# Substitutions in a minibinder against a bacterial DUF4440 domain-containing protein

Target sequence: MDRILADDFVLMTGRGSALTKADLIKEAREKRTIYEHQEEEEGTQKVRIWGDTAVVTALLRIKGTRDQRPLDYKVWFSDTYVRTPAGWRYVFGQASTPLSKTDVK

Starting minibinder: QEELRFDTPQARGNLVSHLAVRGLDPDNYRAVRARIKYRERDGPYEYVIARLTLRSKRTGREMRQFAFFNFELPRN

Predicted complex (target, then binder):
């Protein structure tokens, strides 16, 4: 894993799980999720910067399978980066729960 | 439109990390376009937000994602 990912990184998934850096590596190796489509919706991307903190948000369309079950939903996500003496580090990510179509309108 | 190039180890490493975080196999995807949307210099570092067009080597399907890149600038 590249050094942009902090050692104490956490991702809060739309499934209600908290994944560490080690968990992400394990997930990738096990290939439990296979993506047909994982695209950020045009016009929804925003970057907010406050001193040493940056937050990137977007609406993400996910289509594929997990554990042989179909996935087809959208989530808002936020990714938080912090500036350190060695450069910016990705420290925290959070996705919403899957959204209904009426909530995204 | 300004494009981010992947001709340095830093740029390639940042791309690999982005793919891993998104659960995408770095051996199966390449960035076919990377349009810079935001750039800021911060002391010895520069950070860049780019809109990537990623293509699956296996299927040819494309997807677009924003990625955060961090570069250490050369000493002057």
């Amino acid at each position: 894993m590249d050094r942009i990912l902090a050692d104490d990184f956490v991702l809060m998934t739309g499934r209600g799980s908290a994944l560490t850096k080690a968990d992400l590596i394990k997930e990738a190796r096990e290939k439990r999720t296979i993506y047909e489509h994982q695209e950020e919706e045009e016009g929804t991307q925003k970057v907010r910067i406050w001193g040493d903190t940056a937050v990137v948000t977007a609406l993400l369309r996910i289509k594929g399978t997990r554990d042989q079950r179909p996935l087809d939903y959208k989530v808002w996500f936020s990714d938080t980066y912090v500036r350190t003496p060695a450069g910016w580090r990705y420290v925290f990510g959070q996705a919403s729960t899957p959204l209904s179509k009426t909530d995204v309108k | 439109q300004e494009e981010l190039r992947f001709d340095t180890p830093q740029a390639r490493g940042n791309l690999v990390s982005h793919l891993a975080v998104r659960g995408l196999d770095p051996d199966n995807y390449r960035a076919v376009r990377a349009r810079i949307k935001y750039r800021e210099r911060d002391g010895p570092y520069e950070y860049v937000i780019a809109r990537l067009t990623l293509r699956s080597k296996r299927t040819g399907r494309e997807m677009r994602q924003f990625a955060f890149f961090n570069f250490e600038l050369p000493r002057n």

All structures and changes in binding described here were predicted by computation, and none was checked by measurement.

## Variant 1: Arg32 and Leu49

Arginine in place of the binder's Val32, with leucine in place of Ile49, was predicted to be harmless. Position 32, on the first strand, made no lasting target contact with either side chain. On the second strand, leucine met the target's Val47 as isoleucine had, exchanging one hydrophobic contact for another. The starting design remained the reference.

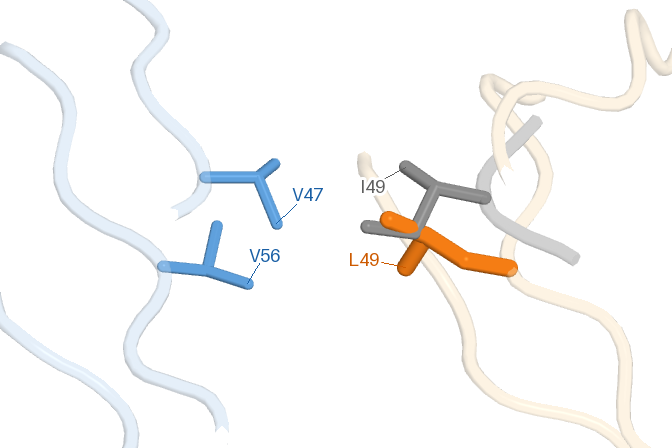
Leucine in place of Ile49 near target Val47 and Val56, with the old side chain gray, the new one orange and target residues blue. Here and below, any dashes link polar atoms that lie close in one sampled model; some don't hold up in repeat predictions, and the text doesn't count them.

## Variant 2: Phe38

Computed binding was essentially unchanged with phenylalanine in place of the binder's Tyr38. Tyrosine had rested against the target's Ile49, whereas phenylalanine found no steady partner. This first-strand contact apparently mattered little here, and tyrosine stayed.

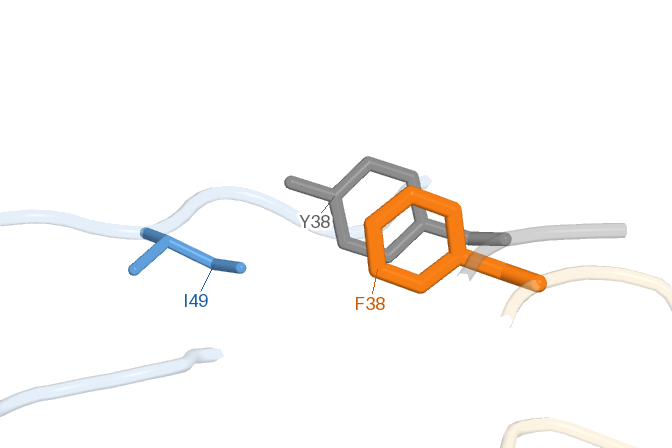
Phenylalanine in place of Tyr38, near target Ile49.

## Variant 3: His51

Histidine in place of Arg51, on the binder's second strand, was also predicted to be harmless. The shorter, largely uncharged side chain lost arginine's salt bridge to the target's Glu42 and gained nothing in return. That ion pair seemed dispensable, but the reference stood.

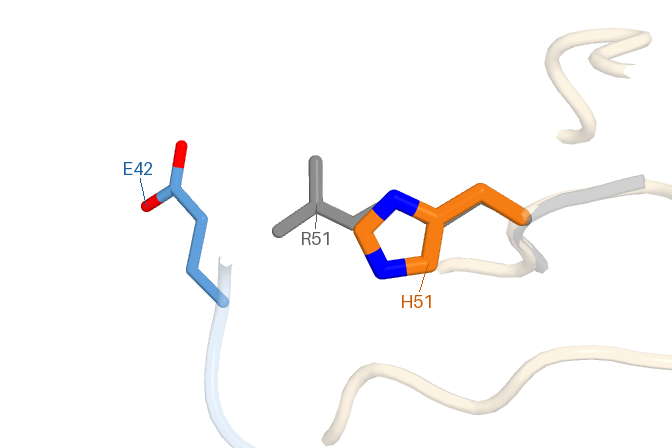
Histidine in place of Arg51, near target Glu42.

## Variant 4: His17 and Asp62

The calculation was indifferent to histidine in place of the binder's Ser17 together with aspartate in place of Glu62. Serine, on the second helix, had only grazed the target's N-terminal residues; the larger histidine lay against Asp2, Ile4 and Leu5. Either acid at position 62 just brushed target His37 and Glu39. The added contact brought no predicted gain, and neither substitution was kept.

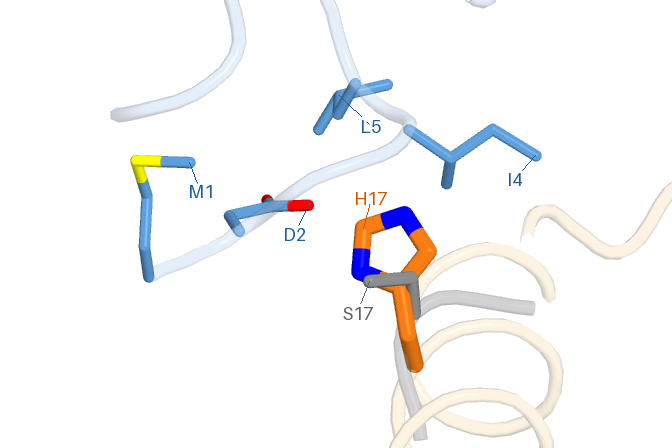
Histidine in place of Ser17, beside target Met1, Asp2, Ile4 and Leu5.

## Variant 5: Phe45

With phenylalanine in place of the binder's Tyr45, computed binding held level. Removing the hydroxyl cost a hydrogen bond to the backbone of target Pro85, while the ring stayed against Ala86 and Gly87 in the same loop. The bond evidently added little, and the reference was unchanged.

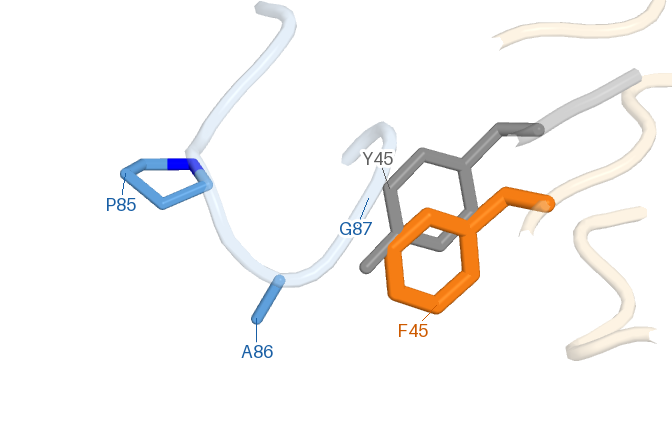
Phenylalanine in place of Tyr45, beside target Pro85, Ala86 and Gly87.

## Variant 6: Tyr42 and Pro64

Tyrosine in place of the binder's Asp42, with proline in place of Arg64, was predicted to bind about as well as the reference. Tyrosine still touched target Arg83 but could not form aspartate's salt bridge. Proline, on the third strand, stayed against target Glu39 but lost both the salt bridge to it and the backbone hydrogen bond to Glu40, having no amide hydrogen to donate. New contacts from the binder's Tyr29, Met63 and Gln65 may have compensated. The pair was not adopted.

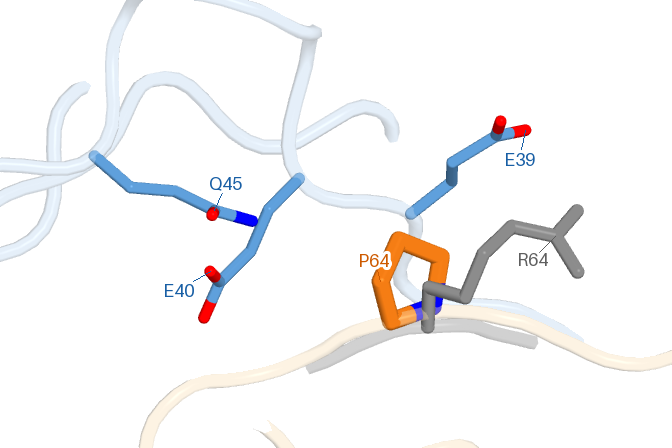
Proline in place of Arg64, near target Glu39, Glu40 and Gln45.

## Variant 7: Asp22 and Pro51

Aspartate in place of the binder's Arg22, combined with proline in place of Arg51, was predicted to be harmful. The arginines had formed salt bridges with target Glu40 and Glu42, respectively, and the variant could not be placed reliably on the target. Since histidine had been tolerated at position 51, likelier causes were a charge reversal facing Glu40 or proline distorting the strand. Both substitutions were dropped.

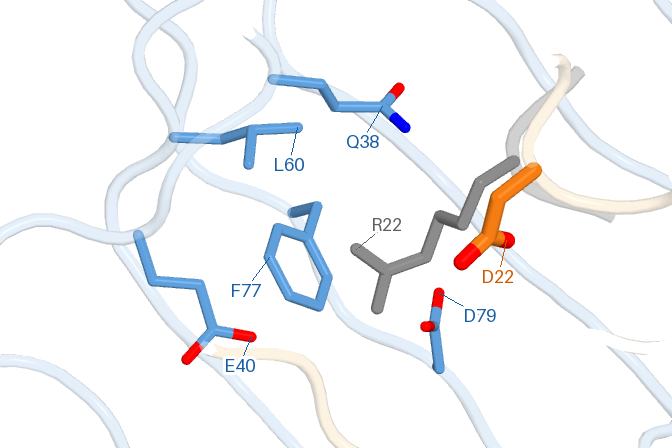
Aspartate in place of Arg22, near target Gln38, Glu40 and Asp79.

## Variant 8: Ala24 and Trp66

Computed binding went down with alanine in place of the binder's Leu24 and tryptophan in place of Phe66. Leucine, in a loop, had touched target Tyr35, and phenylalanine, on the third strand, had lain against Glu40 and Gln45. No dependable complex emerged, so lost contact at position 24 and crowding at 66 were only possible explanations. The reference stayed.

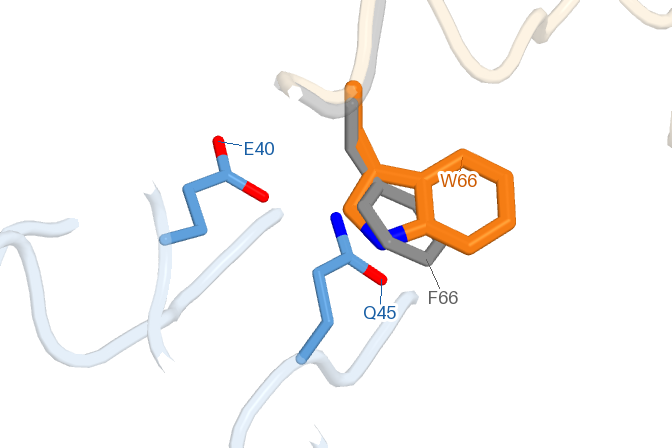
Tryptophan in place of Phe66, near target Glu40 and Gln45.

## Variant 9: Tyr64 and Val68

The calculation disfavored tyrosine in place of the binder's Arg64 together with valine in place of Phe68. Arginine had paired with target Glu39, and phenylalanine had nestled against Tyr81 and Trp88; the variant's binding mode was uncertain. Because variant 6 had tolerated losing that salt bridge, removal of the aromatic ring was the stronger suspect, though it was never tested alone. Neither change was retained.

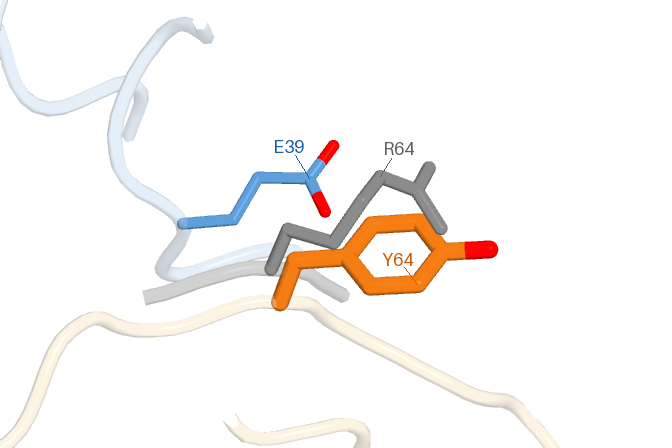
Tyrosine in place of Arg64, near target Glu39.

## Variant 10: Lys62

Lysine in place of the binder's Glu62 left predicted binding much as it was. Glutamate had been at the fringe of target His37 and Glu39, and lysine made no persistent contact. Charge seemed unimportant at so peripheral a position, and glutamate stayed.

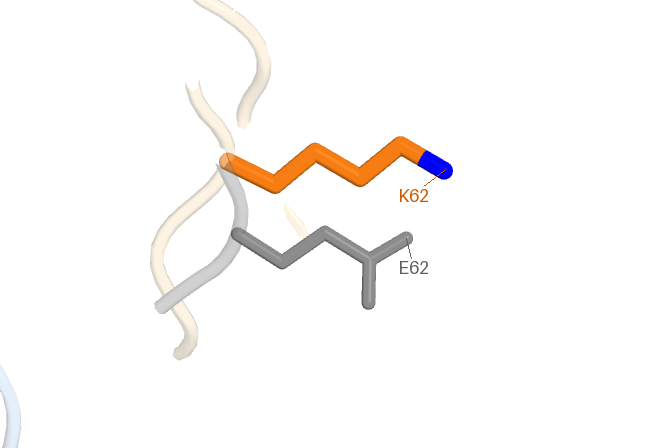
Lysine in place of Glu62, with no target residue close enough to be drawn.

## Variant 11: Glu42 and Phe45

Glutamate in place of the binder's Asp42, with phenylalanine in place of Tyr45, was predicted to be harmless. The longer acid preserved the salt bridge to target Arg83. Phenylalanine again gave up the hydrogen bond to target Pro85 while lying along that loop. The starting design was still the reference.

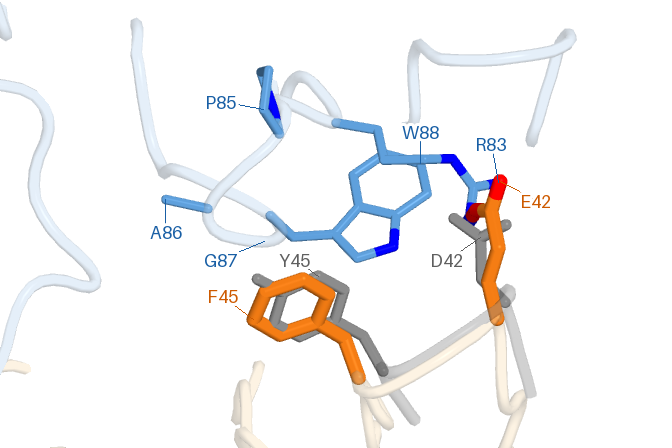
Glutamate in place of Asp42 and phenylalanine in place of Tyr45, near target Arg83, Pro85, Ala86 and Gly87.

## Variant 12: Ile24 and Asp70

With isoleucine in place of the binder's Leu24 and aspartate in place of Asn70, the design was predicted to bind more tightly. Position 24 shifted from target Tyr35 to Gln38. Asparagine, on the third strand, had touched target Trp88 and hydrogen-bonded to its backbone; aspartate instead formed a salt bridge with Arg3, despite the like charge of nearby Asp2. The binder's Val21 also reached target Phe9 and Leu11. The new ion pair plausibly helped, but neither substitution was isolated. This variant became the reference.

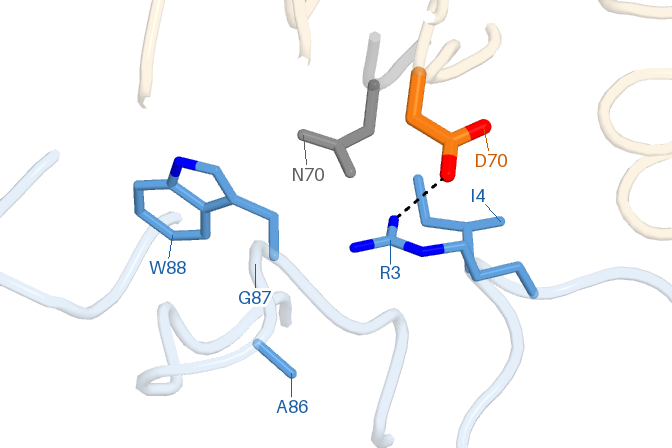
Aspartate in place of Asn70, near target Arg3, Ile4 and Trp88.

## Variant 13: Thr66

Computed binding went up sharply with threonine in place of the binder's Phe66. Threonine kept the backbone hydrogen bond to target Glu40 and the contact with Gln45, while adding another hydrogen bond to Glu40 and touching Val56. Its hydroxyl and methyl groups probably suited this partly polar site better than a bulky ring, and its branched shape generally suits a strand. The binder's Lys37 also gained contacts with target Gln45 and Val47. Thr66 was carried into the new reference.

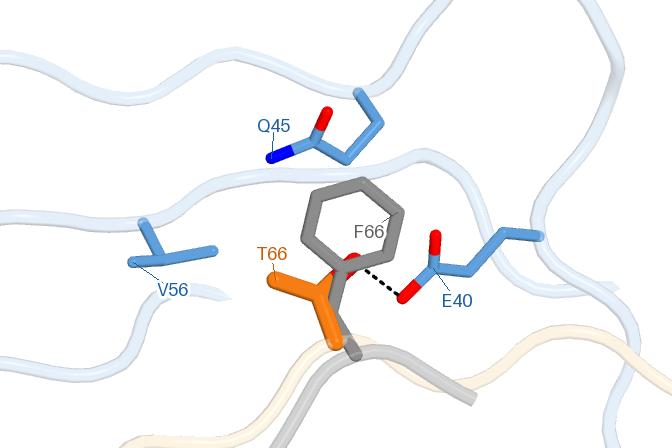
Threonine in place of Phe66, beside target Glu40, Gln45 and Val56.

## Variant 14: Leu3, Asn18, Leu24 and Phe38

Leucine in place of the binder's Glu3, asparagine in place of His18, leucine in place of Ile24 and phenylalanine in place of Tyr38 were together predicted to be helpful. Position 3, on the first helix, had no steady target contact before or after. Position 18 traded a glancing contact with target Asp79 for equally faint ones with Ile4 and Tyr90. The restored leucine met target Gln38 as isoleucine had.

Phenylalanine kept the contact with target Ile49 and added Trp88, a fitting hydrophobic setting. Yet it had made no predicted difference in the starting design, so the gain could not be assigned to it. All four substitutions entered the reference.

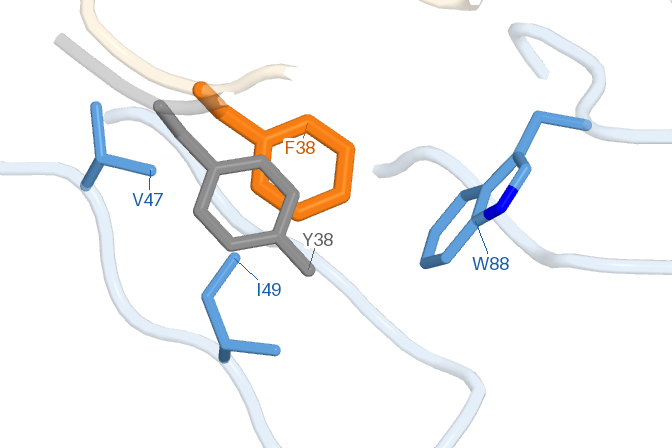
Phenylalanine in place of Tyr38, near target Val47, Ile49 and Trp88.

## Variant 15: Thr24 and Asp64

Threonine in place of the binder's Leu24, with aspartate in place of Arg64, was predicted to bind more weakly. The smaller threonine only skimmed target Gln38. Aspartate retained the backbone hydrogen bond to target Glu40, but lost arginine's interactions with Glu39 and sat close to Glu42. Repulsion from this acidic stretch may have added to the loss of contact at position 24. The pair was discarded.

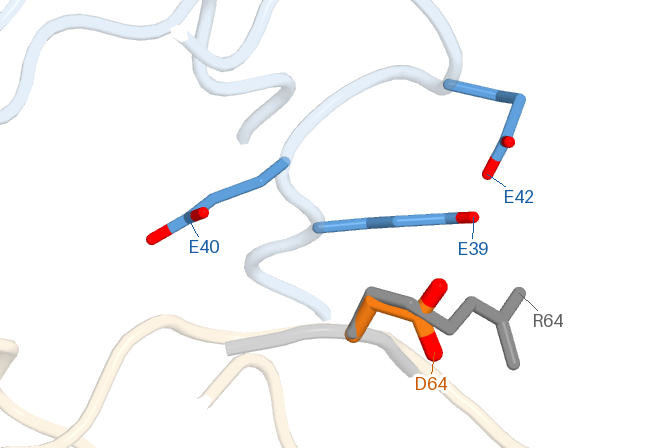
Aspartate in place of Arg64, near target Glu39, Glu40 and Glu42.

## Variant 16: Tyr21 and Asn63

The calculation strongly disfavored tyrosine in place of the binder's Val21 combined with asparagine in place of Met63. Valine, on the second helix, had fitted among target Leu5, Phe9, Leu11 and Tyr90. Tyrosine kept only Tyr90 of these, touching Met1 and Leu24 and hydrogen-bonding to Asp79 and Tyr90. Asparagine stayed against target His37 and Gln38 but lost methionine's contact with Glu39. The binder's Asn14 and Gln65 also lost hydrogen bonds, suggesting that the ring may have been too large and displaced its surroundings, although Asn63 could have contributed. The reference was retained.

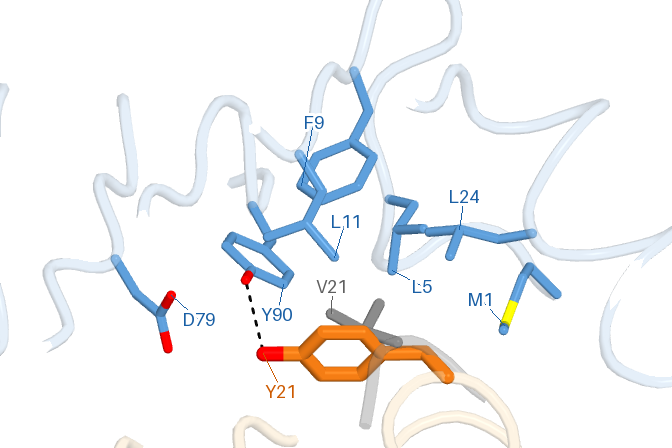
Tyrosine in place of Val21, among target Leu5, Phe9, Leu11, Asp79 and Tyr90.

## The resulting design

Variant 14 was the best overall, with a confidently modelled interface and far stronger predicted binding than the start. It differed from the start by Leu3, Asn18, Phe38, Thr66 and Asp70.

Final sequence: QELLRFDTPQARGNLVSNLAVRGLDPDNYRAVRARIKFRERDGPYEYVIARLTLRSKRTGREMRQTAFFDFELPRN

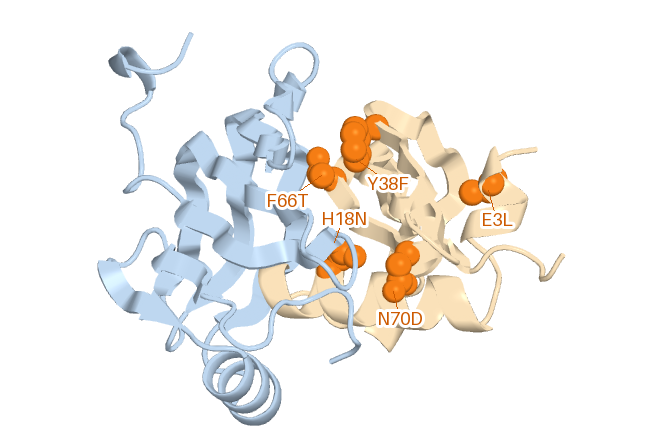
The whole final complex, with the target pale blue, the binder pale orange and side chains that differ from the start as orange spheres.

## What this target wants from a binder

The predictions favored a third binder strand hydrogen-bonded along target Gln38 to Glu40, with a small polar side chain at position 66. Threonine there was the only gain traced to a single substitution. The best design also placed compact Val21 among the target's Leu5, Phe9, Leu11 and Tyr90, aromatic Phe68 against Tyr81 and Trp88, and Leu24 against Gln38. Its charges complemented the target's: Arg22 faced Glu40 and Asp79, Arg64 faced Glu39, and Asp70 faced Arg3. Binder positions 32, 42, 45 and 62 tolerated the changes tried.

The calculations argued against large rings at binder positions 21 and 66, acids at 22 and 64, smaller side chains at 24, 63 and 68, and proline at 51. These warnings came from paired substitutions, so each remained tentative on its own.